# Shaping a nanobody around a toxin's phenylalanine

A phenylalanine stood at the start of a helix on the target, a RelE/ParE family toxin of a type II toxin-antitoxin system from the DPANN group. Leucines, charged side chains and a tryptophan shared the surrounding surface, which the binder, a nanobody, met with its three CDR loops and a little framework.

Target sequence: MSYQLKWSNLALESLEKLPFEIAERILKKLDQVKENPKHFIEGLVGLDFKKVRVGDYRVLVDLLENEKIIAIRDLGHRKNIYKKYKTD

Starting nanobody: QVQLVETGGGLVQPGGSLRLSCAASGFSVDVLGMGWARQVPGKGLEWVSYIRATGGIYYQDSVKGRFTISRDNAKSTVYLQMNSLKPEDTAVYYCATVRNIRGGRPGFASWGQGTQVTVSS

Folding the sequences together gives this model.
């Protein structure tokens, strides 16, 4: 039932830049998500990857159900995170 | 909650070695940067070494070649191997998470309780 988290270097760098309080909230939420991913992981219109909400922050993920892996692509504030992905 | 516990301090003669351990709970040590700082008596807190979550390893100049930072993700533990110890290395050593690196200087948060290292003949 528990999924394994796999972090991209980009996501680790994004996490490193956040205030510690925010980083801690994200990590605590992801501990919940890996135990029940479908409850927390939401689709995105027009994008192949999915998201997890943590307050004003978004964690962009791929859910690899066969491997039991949540691949963490990136994270950031909801106002900014999609800018680098939605411009085709 | 993130909790960090340091062990491995003690009294050692100049030229000796010690290995400090930092056991982490509440997170995996490979997702947050981790580092060591020390409080020298009568002086401020200074960073010693850190390892970024992405794997980069950094040392302050006064400890390069003598100290080695490493991590064991399976044990959620970060280590500081201290060789060729000098009296000026005497301090309380703290483990902490590393945040907001700017110009190579780390910010630290979530401190452990500290472990005393005393280098004296």
């Amino acid at each position: 039932m528990s999924y394994q988290l796999k972090w991209s270097n980009l996501a680790l760098e994004s996490l490193e830049k956040l205030p510690f309080e925010i980083a801690e909230r994200i990590l605590k939420k992801l501990d919940q998500v890996k135990e029940n991913p479908k409850h927390f992981i939401e689709g995105l219109v027009g994008l192949d990857f999915k998201k997890v909400r943590v307050g004003d922050y978004r964690v962009l993920v791929d859910l690899l159900e066969n491997e039991k892996i949540i691949a963490i692509r990136d994270l950031g504030h909801r106002k900014n995170i999609y800018k680098k992905y939605k411009t085709d | 909650q993130v909790q960090l516990v340091e062990t491995g301090g003690g009294l050692v003669q100049p030229g000796g070695s010690l290995r400090l351990s930092c056991a982490a709970s509440g997170f995996s040590v490979d997702v947050l940067g981790m580092g060591w700082a020390r409080q020298v008596p009568g002086k401020g807190l200074e960073w010693v070494s850190y390892i970024r979550a992405t794997g980069g390893i950094y040392y302050q100049d006064s400890v390069k070649g003598r100290f080695t930072i490493s991590r064991d993700n399976a044990k959620s533990t970060v280590y500081l191997q201290m060789n060729s110890l000098k009296p000026e290395d005497t301090a309380v050593y703290y483990c902490a998470t590393v945040r907001n690196i700017r110009g190579g200087r780390p910010g630290f948060a979530s401190w452990g309780q500290g472990t005393q290292v005393t280098v004296s003949s």

Every structure and binding outcome here was computed, not measured. Numbering runs sequentially along each chain rather than by an antibody scheme. All mutations were made in the nanobody, and each design was built on and compared with the incumbent, the best design up to that point.

## 1. Positions 31 and 99

The first design changed valine 31 to alanine in CDR1 and arginine 99 to asparagine in CDR3. Val31 had touched the target's Trp7, Leu12 and Leu27, while Arg99 lay against target Phe20 and hydrogen-bonded to the Leu18 backbone.

The modelled interaction got stronger, and this became the incumbent. Ala31 kept only Trp7, Asn99 retained the hydrogen bond and met target Glu16, and binder Phe27 gained contacts with Glu24 and Leu27. Smaller side chains may have let the loops settle differently, though neither mutation could be credited alone.

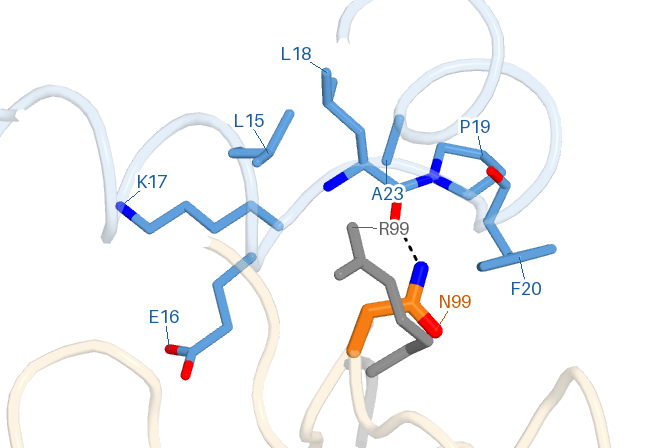
Arginine 99 (gray) to asparagine (orange), with target residues including Glu16, Leu18 and Phe20 in blue. These views use one predicted model apiece and draw its polar contacts as dashes; the discussion ignores those that don't recur across predictions.

## 2. Positions 31 and 110

Next came alanine 31 to glycine and, in CDR3, serine 110 to threonine. The old residues had rested on the target's Trp7 and Phe20, respectively.

The calculation strongly disfavored the pair and found no reliable placement for the binder. Glycine may have loosened CDR1, or threonine's extra methyl may have crowded Phe20.

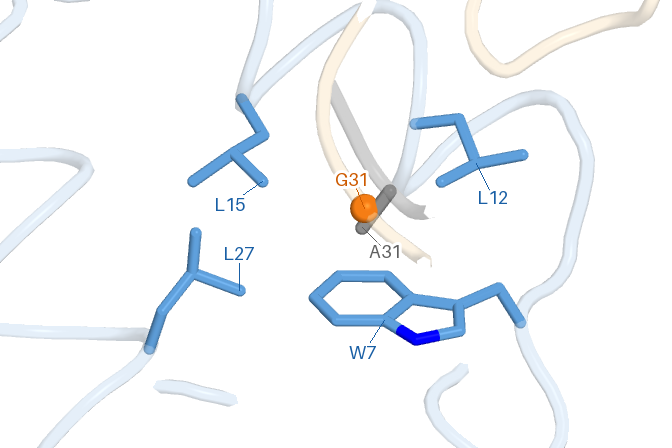
Alanine 31 to glycine, near target Trp7, Leu12, Leu15 and Leu27.

## 3. Position 27

In CDR1, phenylalanine 27 was changed to isoleucine. Its ring had lain across Glu24, Leu27 and Lys28 on a target helix.

This design was superior by the score and took over as incumbent. Ile27 touched the same residues, so the gain probably came from fit: a compact aliphatic group may nestle among leucine and the carbon stems of charged residues more easily than a rigid ring.

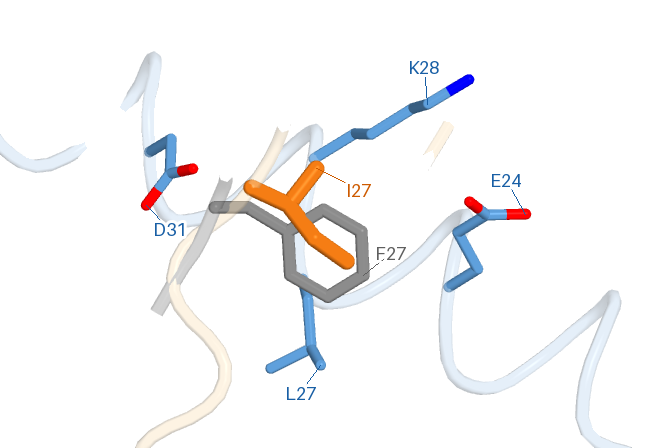
Phenylalanine 27 to isoleucine, facing target Glu24, Leu27, Lys28 and Asp31.

## 4. Positions 27 and 31

Isoleucine 27 to arginine was combined with alanine 31 to serine. Ile27 had covered the target's Glu24, Leu27 and Lys28, and Ala31 had met Trp7.

The design underperformed badly in silico. Ser31 stayed on Trp7, and Arg27 formed a salt bridge with target Asp31 but kept only Leu27 of its former neighbors. Binder Val2 and Thr97 lost Phe20, and Val2 lost its backbone hydrogen bond to Glu24. The salt bridge and new CDR3 contacts apparently could not repay these losses.

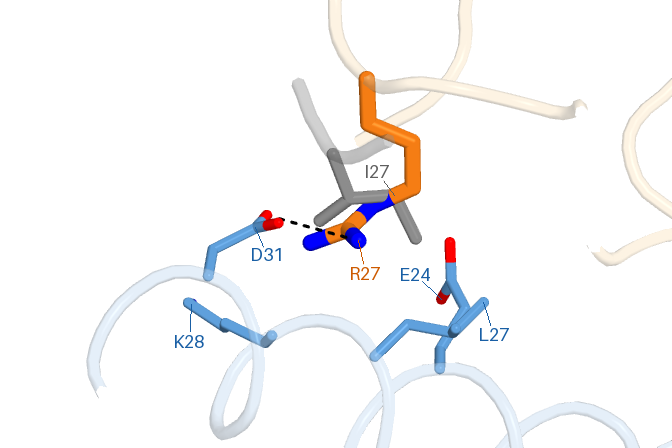
Isoleucine 27 to arginine, with target Glu24, Leu27, Lys28 and Asp31.

## 5. Position 109

This design changed alanine 109 to leucine, at a CDR3 position in contact with the target's Phe20.

The modelled interaction got much weaker. Leu109 still touched the ring, and binder Asn99 and Ile101 gained contact with Glu16, but the Val2 hydrogen bond to Glu24 and the Ile27 contact with Lys28 disappeared. The added bulk may have levered the nanobody away from that helix.

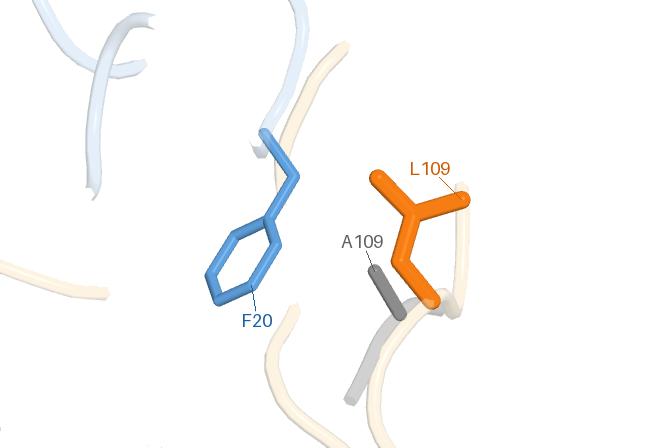
Alanine 109 to leucine, beside target Phe20.

## 6. Position 52

In CDR2, arginine 52 to asparagine replaced a side chain that had formed a salt bridge with the target's Glu16.

The result was far inferior by the score, with no dependable model of the complex. Asparagine is short and neutral, so the likely cost was the lost charge pairing.

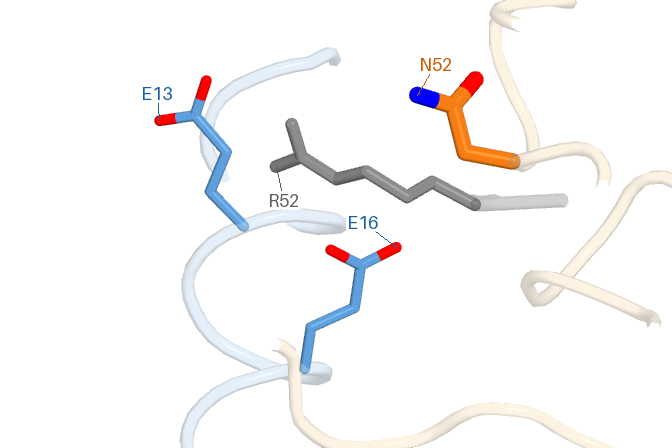
Arginine 52 to asparagine, near target Glu13 and Glu16.

## 7. Position 27

Isoleucine 27 to valine trimmed one carbon from the side chain lying on the target's Glu24, Leu27 and Lys28.

The score hardly moved, and Ile27 stayed. Val27 touched only Leu27, which suggested that a small branched hydrophobe sufficed without reaching the charged neighbors.

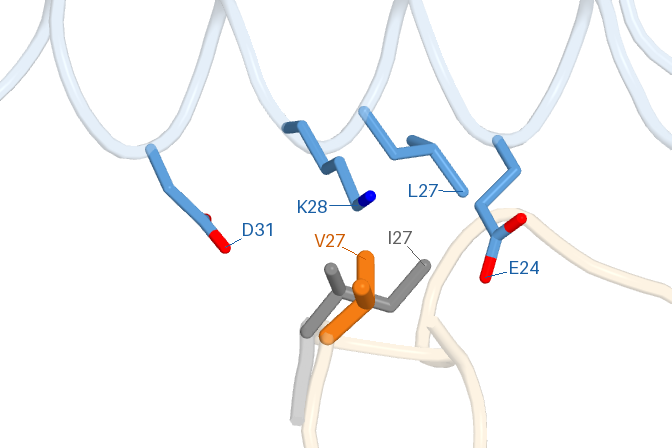
Isoleucine 27 to valine, opposite target Glu24, Leu27, Lys28 and Asp31.

## 8. Positions 100 and 101

Two CDR3 neighbors changed together, asparagine 100 to serine and isoleucine 101 to glutamate. Asn100 had made a backbone-to-backbone hydrogen bond with the target's Glu16, which Ile101 only grazed.

The calculation heavily disfavored this design and left its binding geometry uncertain. Repulsion between the new glutamate and target Glu16 was plausible, but the serine could have contributed too.

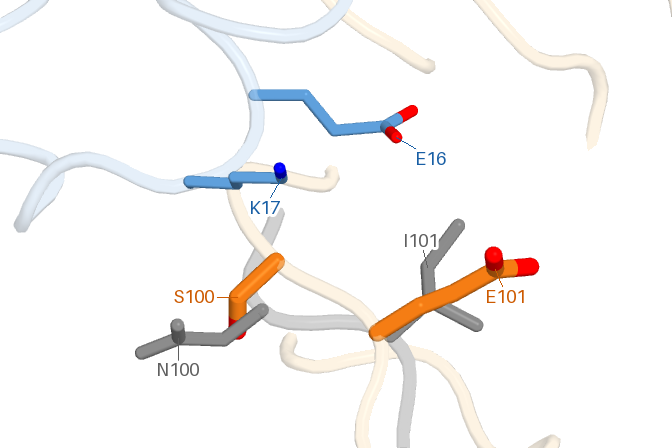
Asparagine 100 to serine and isoleucine 101 to glutamate, laid onto the earlier pose near target Glu16 and Lys17.

## 9. Position 53

Alanine 53 to isoleucine enlarged a CDR2 residue that sat against the target's Leu12.

In silico, the design fell far short of the incumbent, and no convincing complex emerged. Isoleucine suits a leucine partner chemically, so lack of room was the likelier problem.

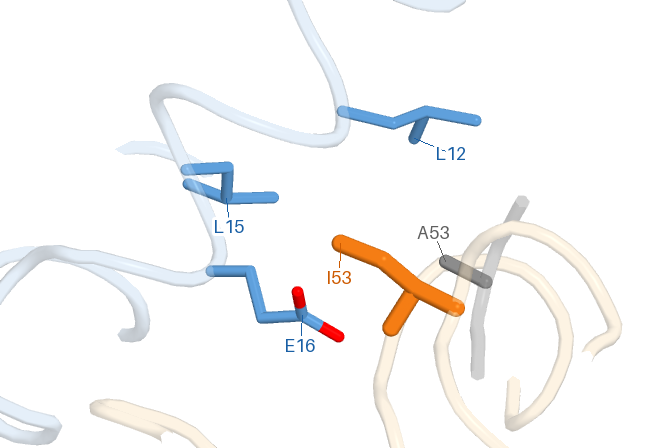
Alanine 53 to isoleucine, near target Leu12, Leu15 and Glu16.

## 10. Position 99

Here the mutation was asparagine 99 to serine. Asn99 had hydrogen-bonded to the backbone of the target's Leu18.

The modelled interaction was about as strong as before, and the incumbent remained. Ser99 gave up the bond and touched target Phe20 instead, perhaps an even trade.

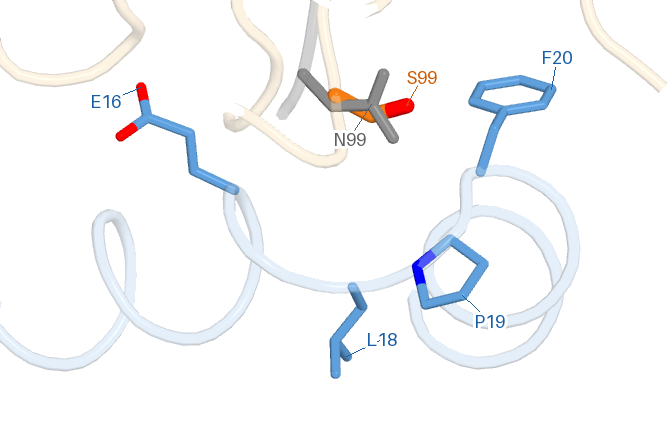
Asparagine 99 to serine, with target Glu16, Leu18, Pro19 and Phe20.

## 11. Position 99

Asparagine 99 to lysine put a long, positive side chain in place of the same hydrogen-bond partner of target Leu18.

The calculation had no real preference, so Asn99 was kept. Lys99 merely brushed Glu16, forming no salt bridge, while binder Leu32 gained target Phe20 and Thr54 gained Asn9. The Leu18 bond again looked dispensable.

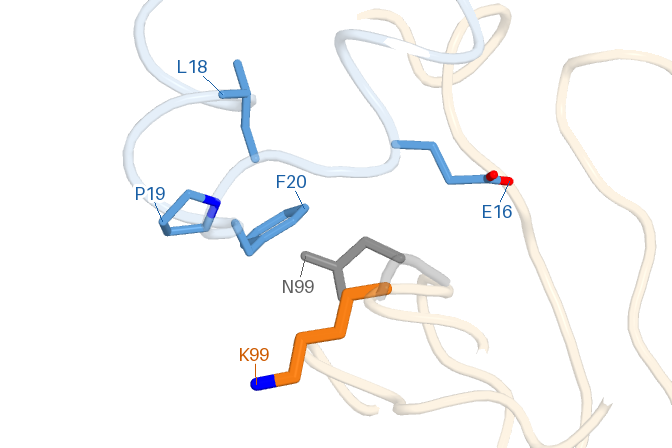
Asparagine 99 to lysine, among target Glu16, Leu18, Pro19 and Phe20.

## 12. Positions 101 and 110

This design paired isoleucine 101 to lysine with serine 110 to tryptophan. Ile101 had skimmed the target's Glu16, and Ser110 had bordered Phe20.

It was greatly inferior by the score and could not be placed with confidence. Tryptophan may have been too large beside Phe20, or lysine unwelcome near target Lys17; the two effects were not separated.

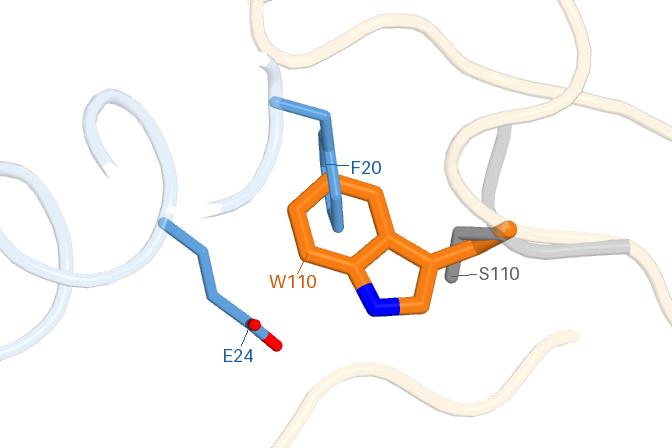
Serine 110 to tryptophan, laid onto the earlier pose beside target Phe20 and Glu24.

## 13. Position 101

Isoleucine 101 to alanine shortened a side chain that had made only glancing contact with the target's Glu16.

The design outperformed the incumbent in silico and replaced it. Ala101 settled against target Pro19, although binder Ile27 lost Leu27 and Asn99 lost its hydrogen bond. Removing bulk probably let CDR3 approach the target's short loop.

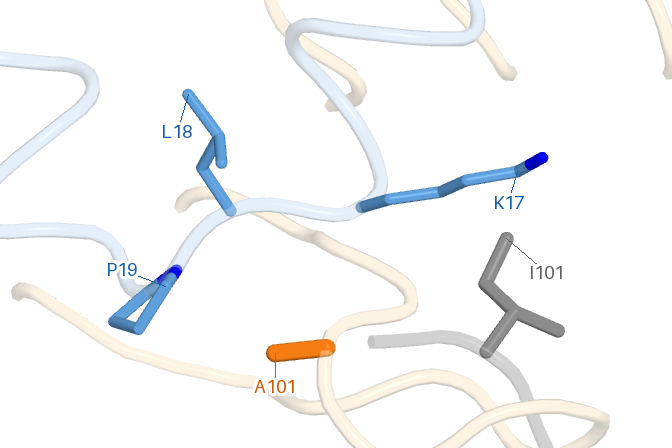
Isoleucine 101 to alanine, with the old binder laid onto the new pose near target Lys17, Leu18 and Pro19.

## 14. Position 99

Asparagine 99 was now changed to tyrosine. In the incumbent it had lightly touched the target's Glu16, Leu18, Pro19 and Phe20.

The modelled interaction weakened sharply. Tyr99 only grazed Glu16, and binder Ala101 left Pro19, though Ile27 regained Leu27. The rigid ring may have displaced CDR3 in a way that flexible lysine had not.

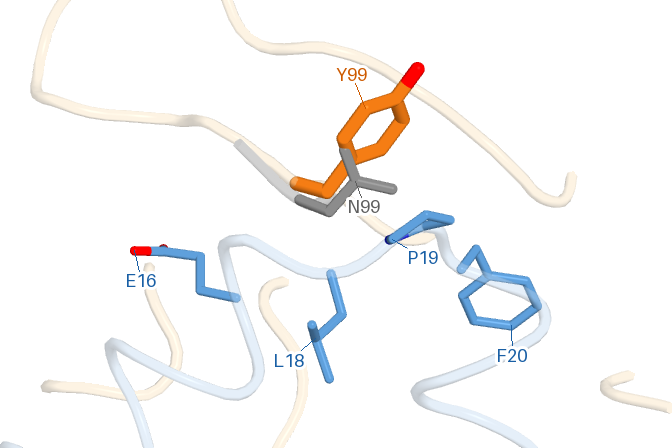
Asparagine 99 to tyrosine, near target Glu16, Leu18, Pro19 and Phe20.

## 15. Positions 28 and 100

Serine 28 to asparagine in CDR1 accompanied asparagine 100 to phenylalanine. Ser28 had been at the fringe of the target's Leu27 and Asp31, while Asn100 lay against Glu16 and shared a backbone hydrogen bond with it.

The calculation favored the pair, which became the incumbent. Both new residues kept their predecessors' contacts, leaving the gain unexplained. Phe100 might have covered the carbon stem of Glu16 better, but Asn28 could also have helped.

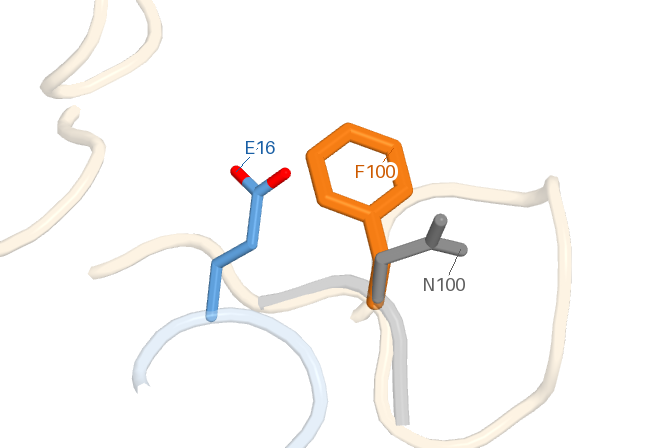
Asparagine 100 to phenylalanine, against target Glu16.

## 16. Position 100

Phenylalanine 100 to aspartate exchanged the ring resting on the target's Glu16 for a small acid.

This design was inferior by the score. The backbone hydrogen bond survived, but the packing against Glu16 went, as did binder Ala101's contact with Leu18. Lost surface and like charges in proximity were both plausible causes.

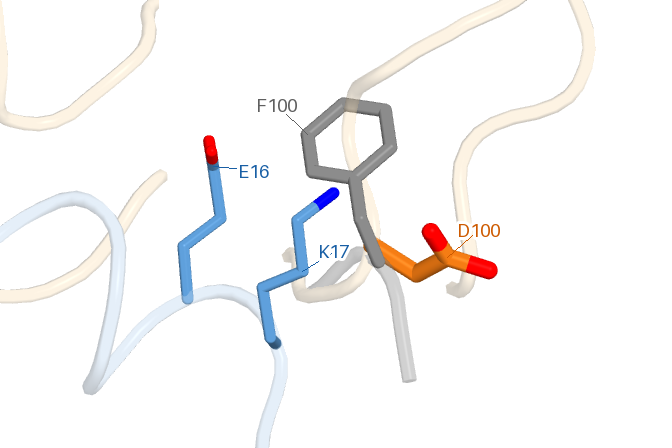
Phenylalanine 100 to aspartate, near target Glu16 and Lys17.

## 17. Positions 100 and 101

Phenylalanine 100 to tryptophan came with alanine 101 to glutamate. Phe100 had engaged the target's Glu16, and Ala101 its Leu18 and Pro19.

The design underperformed by a wide margin in silico, yielding no trustworthy arrangement. Glutamate seemed poorly suited to those nonpolar partners, although the larger ring could have been responsible too.

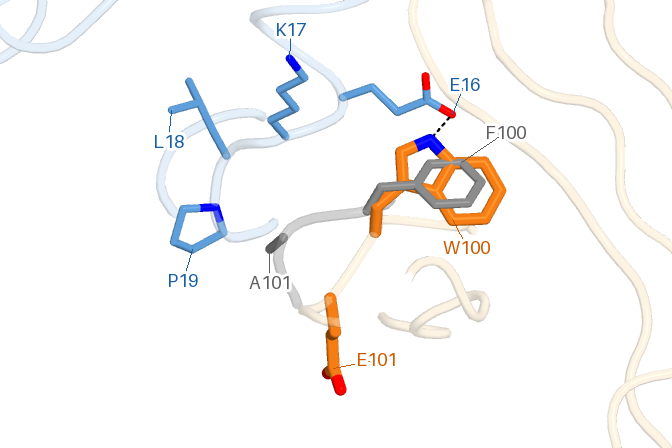
Phenylalanine 100 to tryptophan and alanine 101 to glutamate, with target Glu16, Lys17, Leu18 and Pro19.

## 18. Position 110

Serine 110 to glutamine lengthened a polar side chain adjoining the target's Phe20.

By the score it was essentially a tie, and Ser110 was retained. Gln110 touched the ring while binder Ala109 lost it, so one contact may simply have compensated for the other.

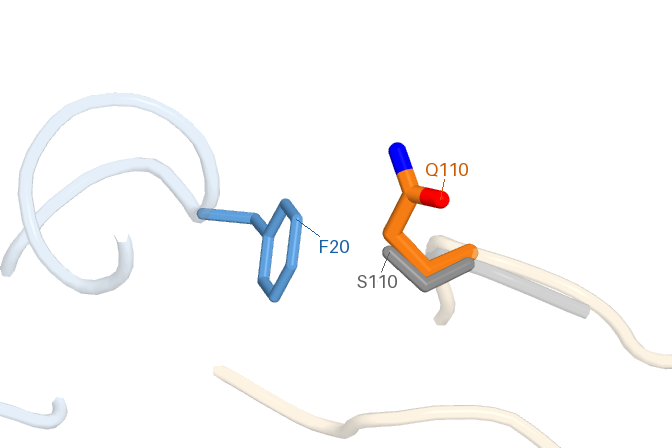
Serine 110 to glutamine, beside target Phe20.

## 19. Position 99

Asparagine 99 to glycine removed a side chain in faint contact with the target's Glu16, Leu18 and Phe20.

The modelled interaction got far weaker. Gly99 just brushed Glu16, and binder Ala101 lost both Leu18 and Pro19. Glycine's flexibility may have unsettled the loop, implying that position 99 mattered mainly for CDR3's shape.

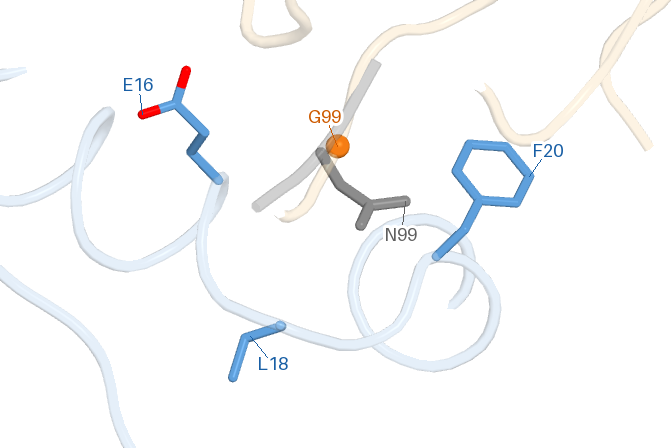
Asparagine 99 to glycine, near target Glu16, Leu18 and Phe20.

## The resulting nanobody

Design 15 was the best overall, carrying Ile27, Asn28, Ala31, Asn99, Phe100 and Ala101. It was far superior to the starting nanobody by the score, and its interface was predicted with confidence.

Final sequence: QVQLVETGGGLVQPGGSLRLSCAASGINVDALGMGWARQVPGKGLEWVSYIRATGGIYYQDSVKGRFTISRDNAKSTVYLQMNSLKPEDTAVYYCATVNFARGGRPGFASWGQGTQVTVSS

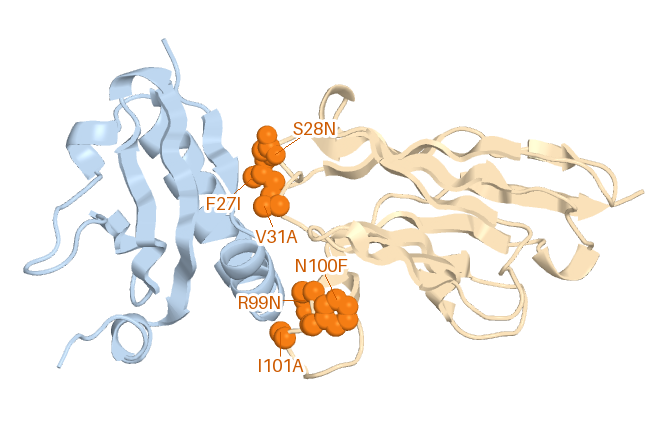
The whole final complex, with the target pale blue, the binder pale orange and side chains that differ from the start as orange spheres.

## What this target wants from a binder

The predictions favored surrounding target Phe20 with modest side chains: framework Val2, Thr97, Ala109 and Ser110, with Val2 also hydrogen-bonding through its backbone to Glu24. At target Glu16, they favored a salt bridge from Arg52 and a backbone hydrogen bond from position 100, where phenylalanine did better than aspartate.

Elsewhere, the calculation mostly preferred compact nonpolar residues: isoleucine or valine at binder position 27, Ala53 against target Leu12, and Ala101 against Leu18 and Pro19. Binder Ala31 on Trp7, Leu32 on Leu27 and Thr54 on Leu12 completed the interface. Position 99 accepted asparagine, serine or lysine, and position 110 serine or glutamine.

The predictions argued against added bulk at 53 or 109, loss of Arg52, an acid at 100, and glycine or tyrosine at 99. Charges at 27 or 101 and glycine or serine at 31 also warranted caution, though they were tested only alongside other mutations.